Student: The target is an acyl carrier protein from Clostridia: MVGIKGVIQLPESIFAKIKPVLEEQFIFEGELTLKTRFLEDLGADSLDIVQLLSDLEDMFDIKMPPEDLVNIQTVGDIVDYIARHTSPAQ

The starting antibody Fv, numbered sequentially along each chain, is: VH: QVQLQESGPGLVKPSETLSVTCTVSGGSVSSSLYIWGWIRQPPGKGLEWIGSIDHSRSTNYNPSLKSRVTISVDTSKNQFSLKLSSVTAADTAVYYCARAINYGVLFGVPIVLLYFDHWGQGTLVTVSS VL: DIQMTQSPSTLSASVGDSVTITCRASQSVRKQVAWYQQKPGKAPKLLIYKASRLESGVPSRFSGSGSGTEFTLTISSLQPDDFATYYCQQYLHLPPTFGQGTKLEIK

Here is the predicted structure of the unmutated complex.
Amino acid sequence: MVGIKGVIQLPESIFAKIKPVLEEQFIFEGELTLKTRFLEDLGADSLDIVQLLSDLEDMFDIKMPPEDLVNIQTVGDIVDYIARHTSPAQ
Amino acid sequence: QVQLQESGPGLVKPSETLSVTCTVSGGSVSSSLYIWGWIRQPPGKGLEWIGSIDHSRSTNYNPSLKSRVTISVDTSKNQFSLKLSSVTAADTAVYYCARAINYGVLFGVPIVLLYFDHWGQGTLVTVSS
Amino acid sequence: DIQMTQSPSTLSASVGDSVTITCRASQSVRKQVAWYQQKPGKAPKLLIYKASRLESGVPSRFSGSGSGTEFTLTISSLQPDDFATYYCQQYLHLPPTFGQGTKLEIK
Repeated sequence: MVGIKGVIQLPESIFAKIKPVLEEQFIFEGELTLKTRFLEDLGADSLDIVQLLSDLEDMFDIKMPPEDLVNIQTVGDIVDYIARHTSPAQ
Repeated sequence: QVQLQESGPGLVKPSETLSVTCTVSGGSVSSSLYIWGWIRQPPGKGLEWIGSIDHSRSTNYNPSLKSRVTISVDTSKNQFSLKLSSVTAADTAVYYCARAINYGVLFGVPIVLLYFDHWGQGTLVTVSS
Repeated sequence: DIQMTQSPSTLSASVGDSVTITCRASQSVRKQVAWYQQKPGKAPKLLIYKASRLESGVPSRFSGSGSGTEFTLTISSLQPDDFATYYCQQYLHLPPTFGQGTKLEIK
């Protein structure tokens, strides 16, 4: 299991990468967590979402087509999506 | 592979209503994955977006044309249509139907991003007396 | 409305050349710019979206770059099939708006 763990990107590793992006983009009170909601907690508007998706696709070199994103509402949902769609070496 | 084909009258008299229909094949006009749009191009000139409609019949219209434009869907024929009222010679153009990805509501927020990945071949409509 | 201004309006080049077409937005459109190719009597064809992402089936000699207000389309090693009119389009704000076009002609 040790060697397999080193190849797979963990949700905590992905969260650590995107946390600074979210902190730069949004003004909010409290600590950003995996349960933070984009609309209700961060006050995201359409321009915020477009910018965020663009940044994440570039950062992780993945595609995030809207049909895959229908049920995403929290930071944790995004982290889980990225974990499923990135190669372990990235 | 989705294909789009416009059909229209060719010639319309001034002050009348221009009507163009787009037939979708290889896909469904009712799909929640896509937005259906109309773009026109006057002869020898550039492109102007007219409006769009989605599966729930939600529309967006170019403000420059909004008072004269109606876009509708006929799911039984797998078609969507453009009507432009009170036409003048300035409305002479090639009319294109086209498809865009429907971003829908993402992260609880409505997203409308209209770039068009499939186009019909266009139909010329001339407004002349 | 956001104005998209292309330059040059016409560009002459030979097969094998590399060319660059530019597009300027009147205000920031971030990366939400598409590029289209249009041949006479034909519909536009999507080449690039999100400033730099190639649409499926588009040859790699096409590339795009830019963000904010300045964007470029570069075509390397021109082929005979590449002589056409090119349009940029912003899609961050409604209404989406197109540049006036750049006609790429054979020299």

Tutor: All structures and effects here are computed, by comparing predicted interfaces, and none is measured.

Student: HC Asn102, in CDR-H3, has no steady target contact. What is HC Asn102Asp predicted to do to binding?

Tutor: Weaken it, leaving no reliable pose. There is no lost contact to explain this, though added negative charge may suit this acidic target poorly.

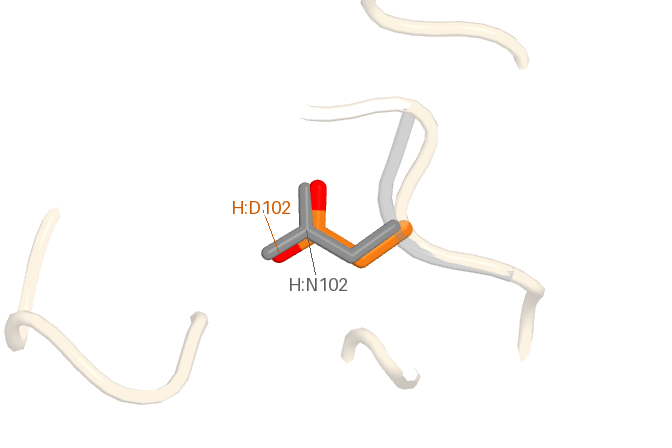
HC Asn102Asp, with no target residue near enough to draw; close-ups show old side chains gray, new ones orange and target residues blue. In every panel, a dashed line is a polar contact in that particular model; only those that persist from model to model count as bonds in the text.

Student: HC Phe107, in the same loop, nestles among target Phe38, Ile49, Leu53, Leu69, Ile72 and Ile78. Does HC Phe107Trp weaken the predicted interaction?

Tutor: Yes, and the placement becomes uncertain. Tryptophan's larger ring may not fit this hydrophobic pocket.

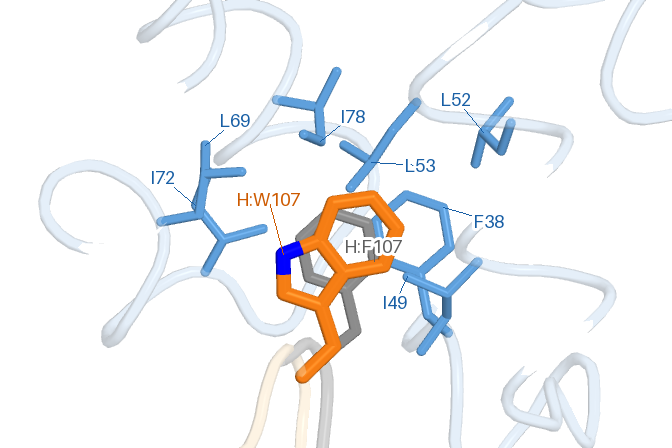
HC Phe107Trp with target Phe38, Ile49, Leu53 and neighbors.

Student: Suppose HC Ile101Met, Tyr103Arg and Phe107Gln come together. Ile101 grazes target Pro66, Tyr103 rests against it, and Phe107 fills the pocket. Is a poorer binder expected?

Tutor: Yes, one without a dependable pose. Polar glutamine in a greasy pocket is a plausible cause, but the three replacements cannot be separated.

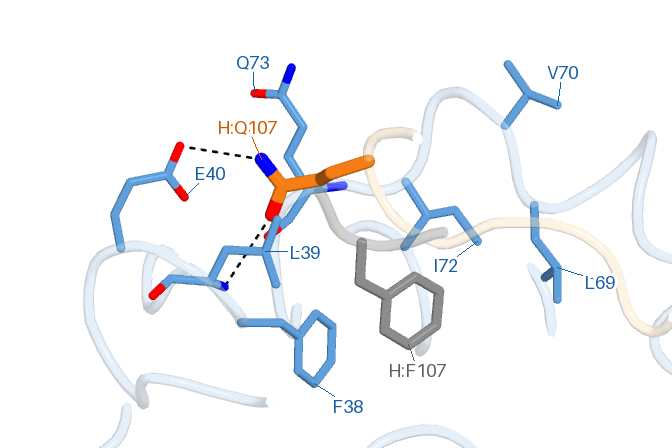
HC Phe107Gln with target Phe38, Leu69, Ile72 and neighbors.

Student: HC Gly108 just brushes target Leu39. Predicted gain, loss or no change from HC Gly108Ile?

Tutor: Loss, with the docking left in doubt. The loop may need glycine's flexibility, or lack room for a branched side chain.

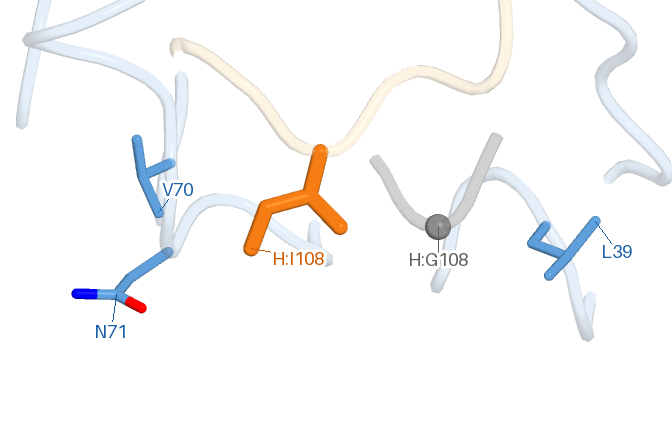
HC Gly108Ile, overlaid on the earlier pose, with target Leu39, Val70 and Asn71.

Student: HC Val109 lies against target Asp45, Ser46 and Ile49. After HC Val109Phe, does predicted binding go down?

Tutor: It does, and no convincing pose emerges. A ring is probably too bulky where compact valine fits.

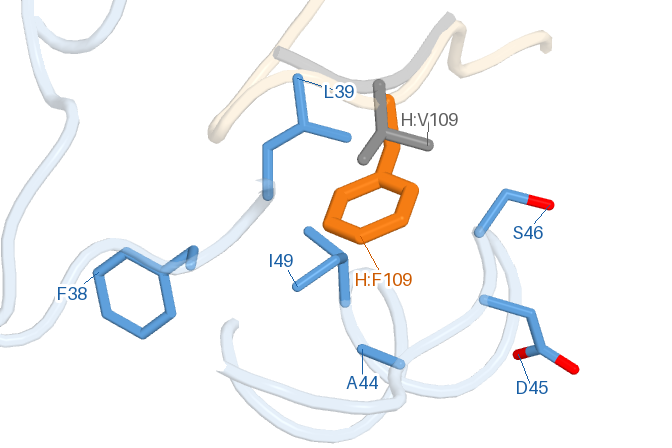
HC Val109Phe with target Asp45, Ser46, Ile49 and neighbors.

Student: What follows from HC Tyr103Asp alone, replacing the ring against target Pro66?

Tutor: Predicted binding becomes weaker and the pose unreliable. Aromatic rings stack well on proline, and a short, charged aspartate likely cannot supply that surface. The running best is still the starting design.

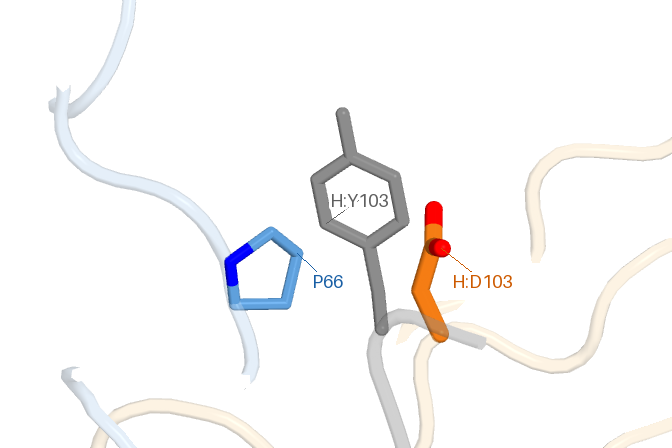
HC Tyr103Asp with target Pro66.

Student: LC Arg30, in CDR-L1, touches and hydrogen-bonds to target Gln51. Does LC Arg30Leu weaken the modelled interaction?

Tutor: No, it tightens. Leucine gives up the hydrogen bond but meets both target Val50 and Gln51. HC Val109 also reaches target Leu39 and Ala44, while LC Lys50 slips off target Ser54. Nonpolar cover on this helix may be worth more than an exposed hydrogen bond. This candidate becomes the running best.

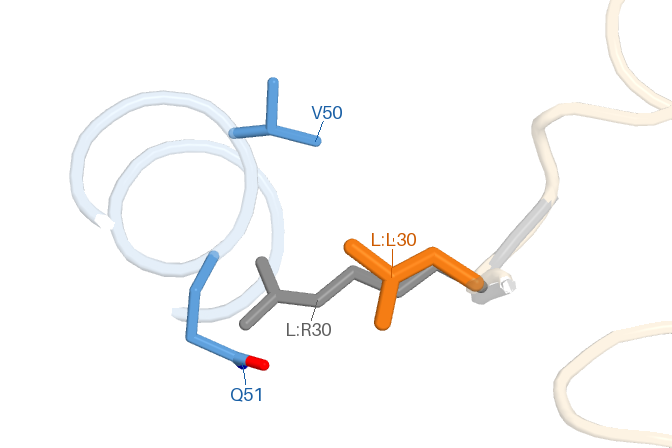
LC Arg30Leu, with the old binder overlaid on the new pose, beside target Val50 and Gln51.

Student: LC His93, in CDR-L3, touches target Leu47. Would LC His93Phe make a poorer binder in the predictions?

Tutor: No, a better one, so it is kept. Yet phenylalanine holds no steady target contact, so the contacts leave the gain unexplained.

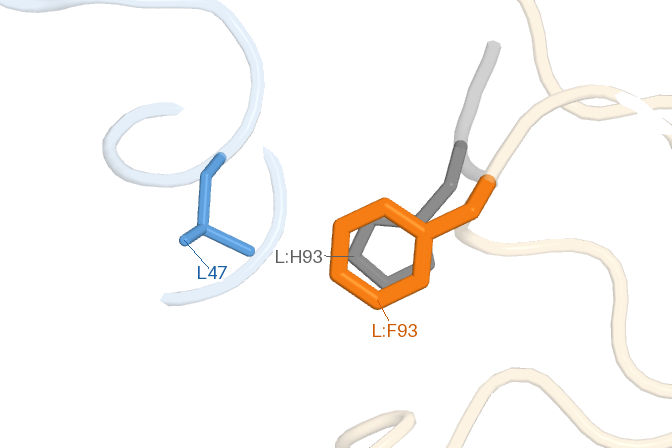
LC His93Phe with target Leu47.

Student: LC Gln32, in CDR-L1, sits against target Val50. Computed gain, loss or no change from LC Gln32Met?

Tutor: Gain, and it joins the running best. Methionine keeps that contact and, being nonpolar, probably suits valine better. HC Ile101 settles against target Pro66, LC Lys50 hydrogen-bonds to the target Ser54 backbone, and LC Arg53 pairs with target Asp58 instead of Glu57. HC Phe107 loses touch with target Leu69.

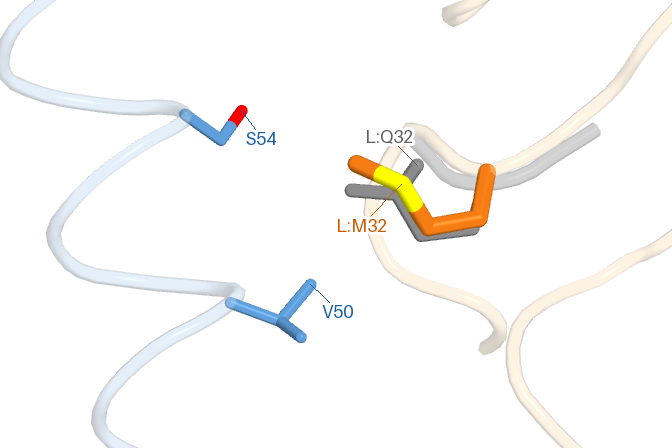
LC Gln32Met with target Val50 and Ser54.

Student: HC Tyr103 covers target Pro66, HC Leu113 in CDR-H3 meets target Val50, and framework LC Tyr49 skims target Lys63. After HC Tyr103Gly, HC Leu113Ser and LC Tyr49Asp together, does predicted binding fall?

Tutor: Yes, steeply. None of the new residues holds a steady contact. HC Ile101 and Ile111 also leave target Pro66 and Val50, respectively, and LC Lys50 loses its backbone bond. A few contacts form, including a backbone hydrogen bond from HC Val112 to target Ser46. Lost nonpolar packing probably outweighs them, though no single replacement can be blamed.

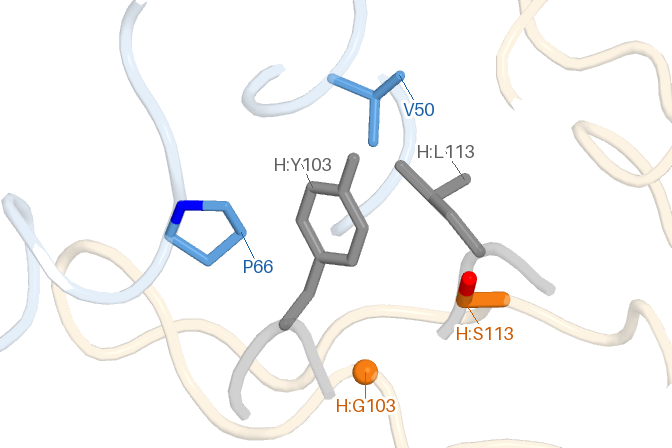
HC Tyr103Gly and Leu113Ser with target Val50 and Pro66.

Student: LC Lys31, in CDR-L1, forms a salt bridge with target Asp58. What consequence is expected from LC Lys31Arg?

Tutor: Weaker predicted binding, so lysine stays. Arginine keeps the bridge, and HC Val109 gains contact with target Leu39, so the contacts do not account for the drop.

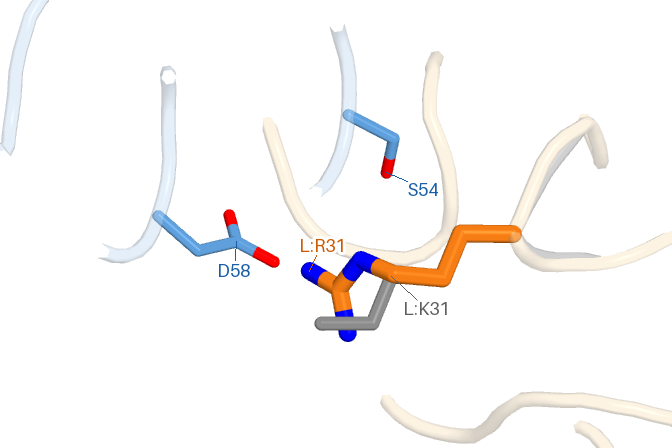
LC Lys31Arg with target Ser54 and Asp58.

Student: HC Leu106, in CDR-H3, leans on target Pro66 and Leu69. Does HC Leu106Lys weaken the computed interaction?

Tutor: Yes, greatly. Lysine retains both contacts and adds a hydrogen bond to the Pro66 backbone, while HC Ile101 loses that proline. One hydrogen bond probably cannot repay the cost of taking a charge out of water onto a hydrophobic patch.

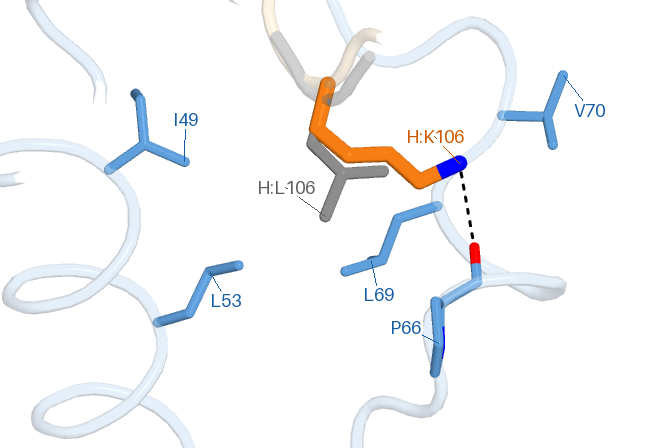
HC Leu106Lys with target Pro66, Leu69, Val70 and neighbors.

Student: In the running best, HC Phe107 touches target Phe38, Ile49, Leu53, Ile72 and Ile78. With HC Phe107Arg, would we expect a poorer binder?

Tutor: A far poorer one is predicted, with no trustworthy placement. Burying a charge there is likely costly. Taken with the tryptophan result, this suggests the pocket selects for both size and nonpolar character.

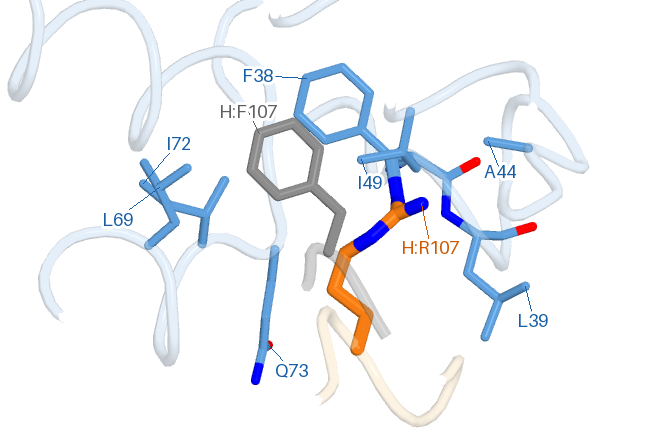
HC Phe107Arg with target Phe38, Ile49, Ile72 and neighbors.

Student: Predicted gain, loss or no change from HC Leu113Asp, where leucine rests on target Val50?

Tutor: A large loss, and the complex has no settled pose. Aspartate offers valine little nonpolar surface and brings negative charge toward an acidic protein. That fits the earlier candidate containing serine here, although it had other replacements too.

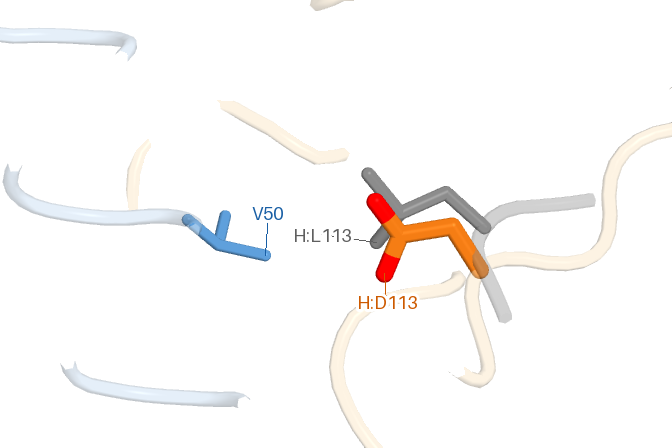
HC Leu113Asp with target Val50.

Student: HC Ser32 and Ile35, in CDR-H1, have no steady target contact, and HC Pro110, in CDR-H3, only grazes target Ser46. After HC Ser32Arg, Ile35Thr and Pro110Arg, does predicted binding go down?

Tutor: No, it goes up, and all three are kept. Arg32 and Thr35 make no steady contact, Arg110 still only grazes Ser46, and HC Leu106 gains target Val70. Extra positive charge or an altered loop shape might help, but the contacts give no clear explanation and none of the three can be credited alone.

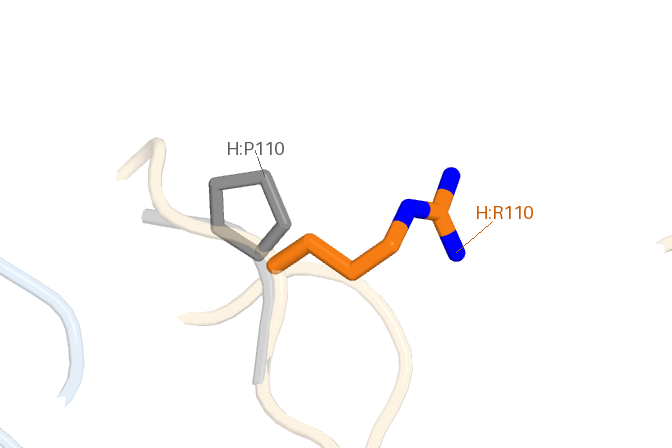
Close-up of HC Pro110Arg, with no target residue near enough to draw.

Student: Which design is best overall?

Tutor: That one, carrying LC Arg30Leu, Gln32Met and His93Phe with HC Ser32Arg, Ile35Thr and Pro110Arg. It is predicted to bind far better than the start, with a confidently modelled interface: VH: QVQLQESGPGLVKPSETLSVTCTVSGGSVSSRLYTWGWIRQPPGKGLEWIGSIDHSRSTNYNPSLKSRVTISVDTSKNQFSLKLSSVTAADTAVYYCARAINYGVLFGVRIVLLYFDHWGQGTLVTVSS VL: DIQMTQSPSTLSASVGDSVTITCRASQSVLKMVAWYQQKPGKAPKLLIYKASRLESGVPSRFSGSGSGTEFTLTISSLQPDDFATYYCQQYLFLPPTFGQGTKLEIK

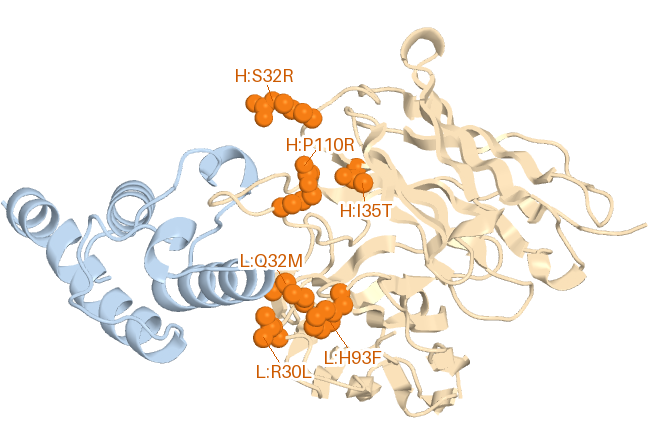
The final complex, target pale blue and binder pale orange, with side chains that differ from the start as orange spheres.

Student: So what does this target want from a binder?

Tutor: The predictions favor a hydrophobic CDR-H3, with HC Phe107 in the pocket of target Phe38, Ile49, Leu53, Ile72 and Ile78. Beside it they favor small HC Gly108 and compact Val109, with HC Ile101, Tyr103 and Leu106 covering target Pro66.

Along the target helix bearing Leu47, Val50 and Gln51, they favor nonpolar side chains: HC Ile111 and Leu113, and LC Leu30, Met32 and Leu92. Positive charge fits at the acidic edge, where LC Lys31, Lys50 and Arg53 meet target Asp58, and Lys50 also reaches Glu57.

They disfavor extra bulk at HC 107 to 109, charge on the hydrophobic contacts, aspartate at HC 102, 103 or 113, and even the conservative arginine at LC 31.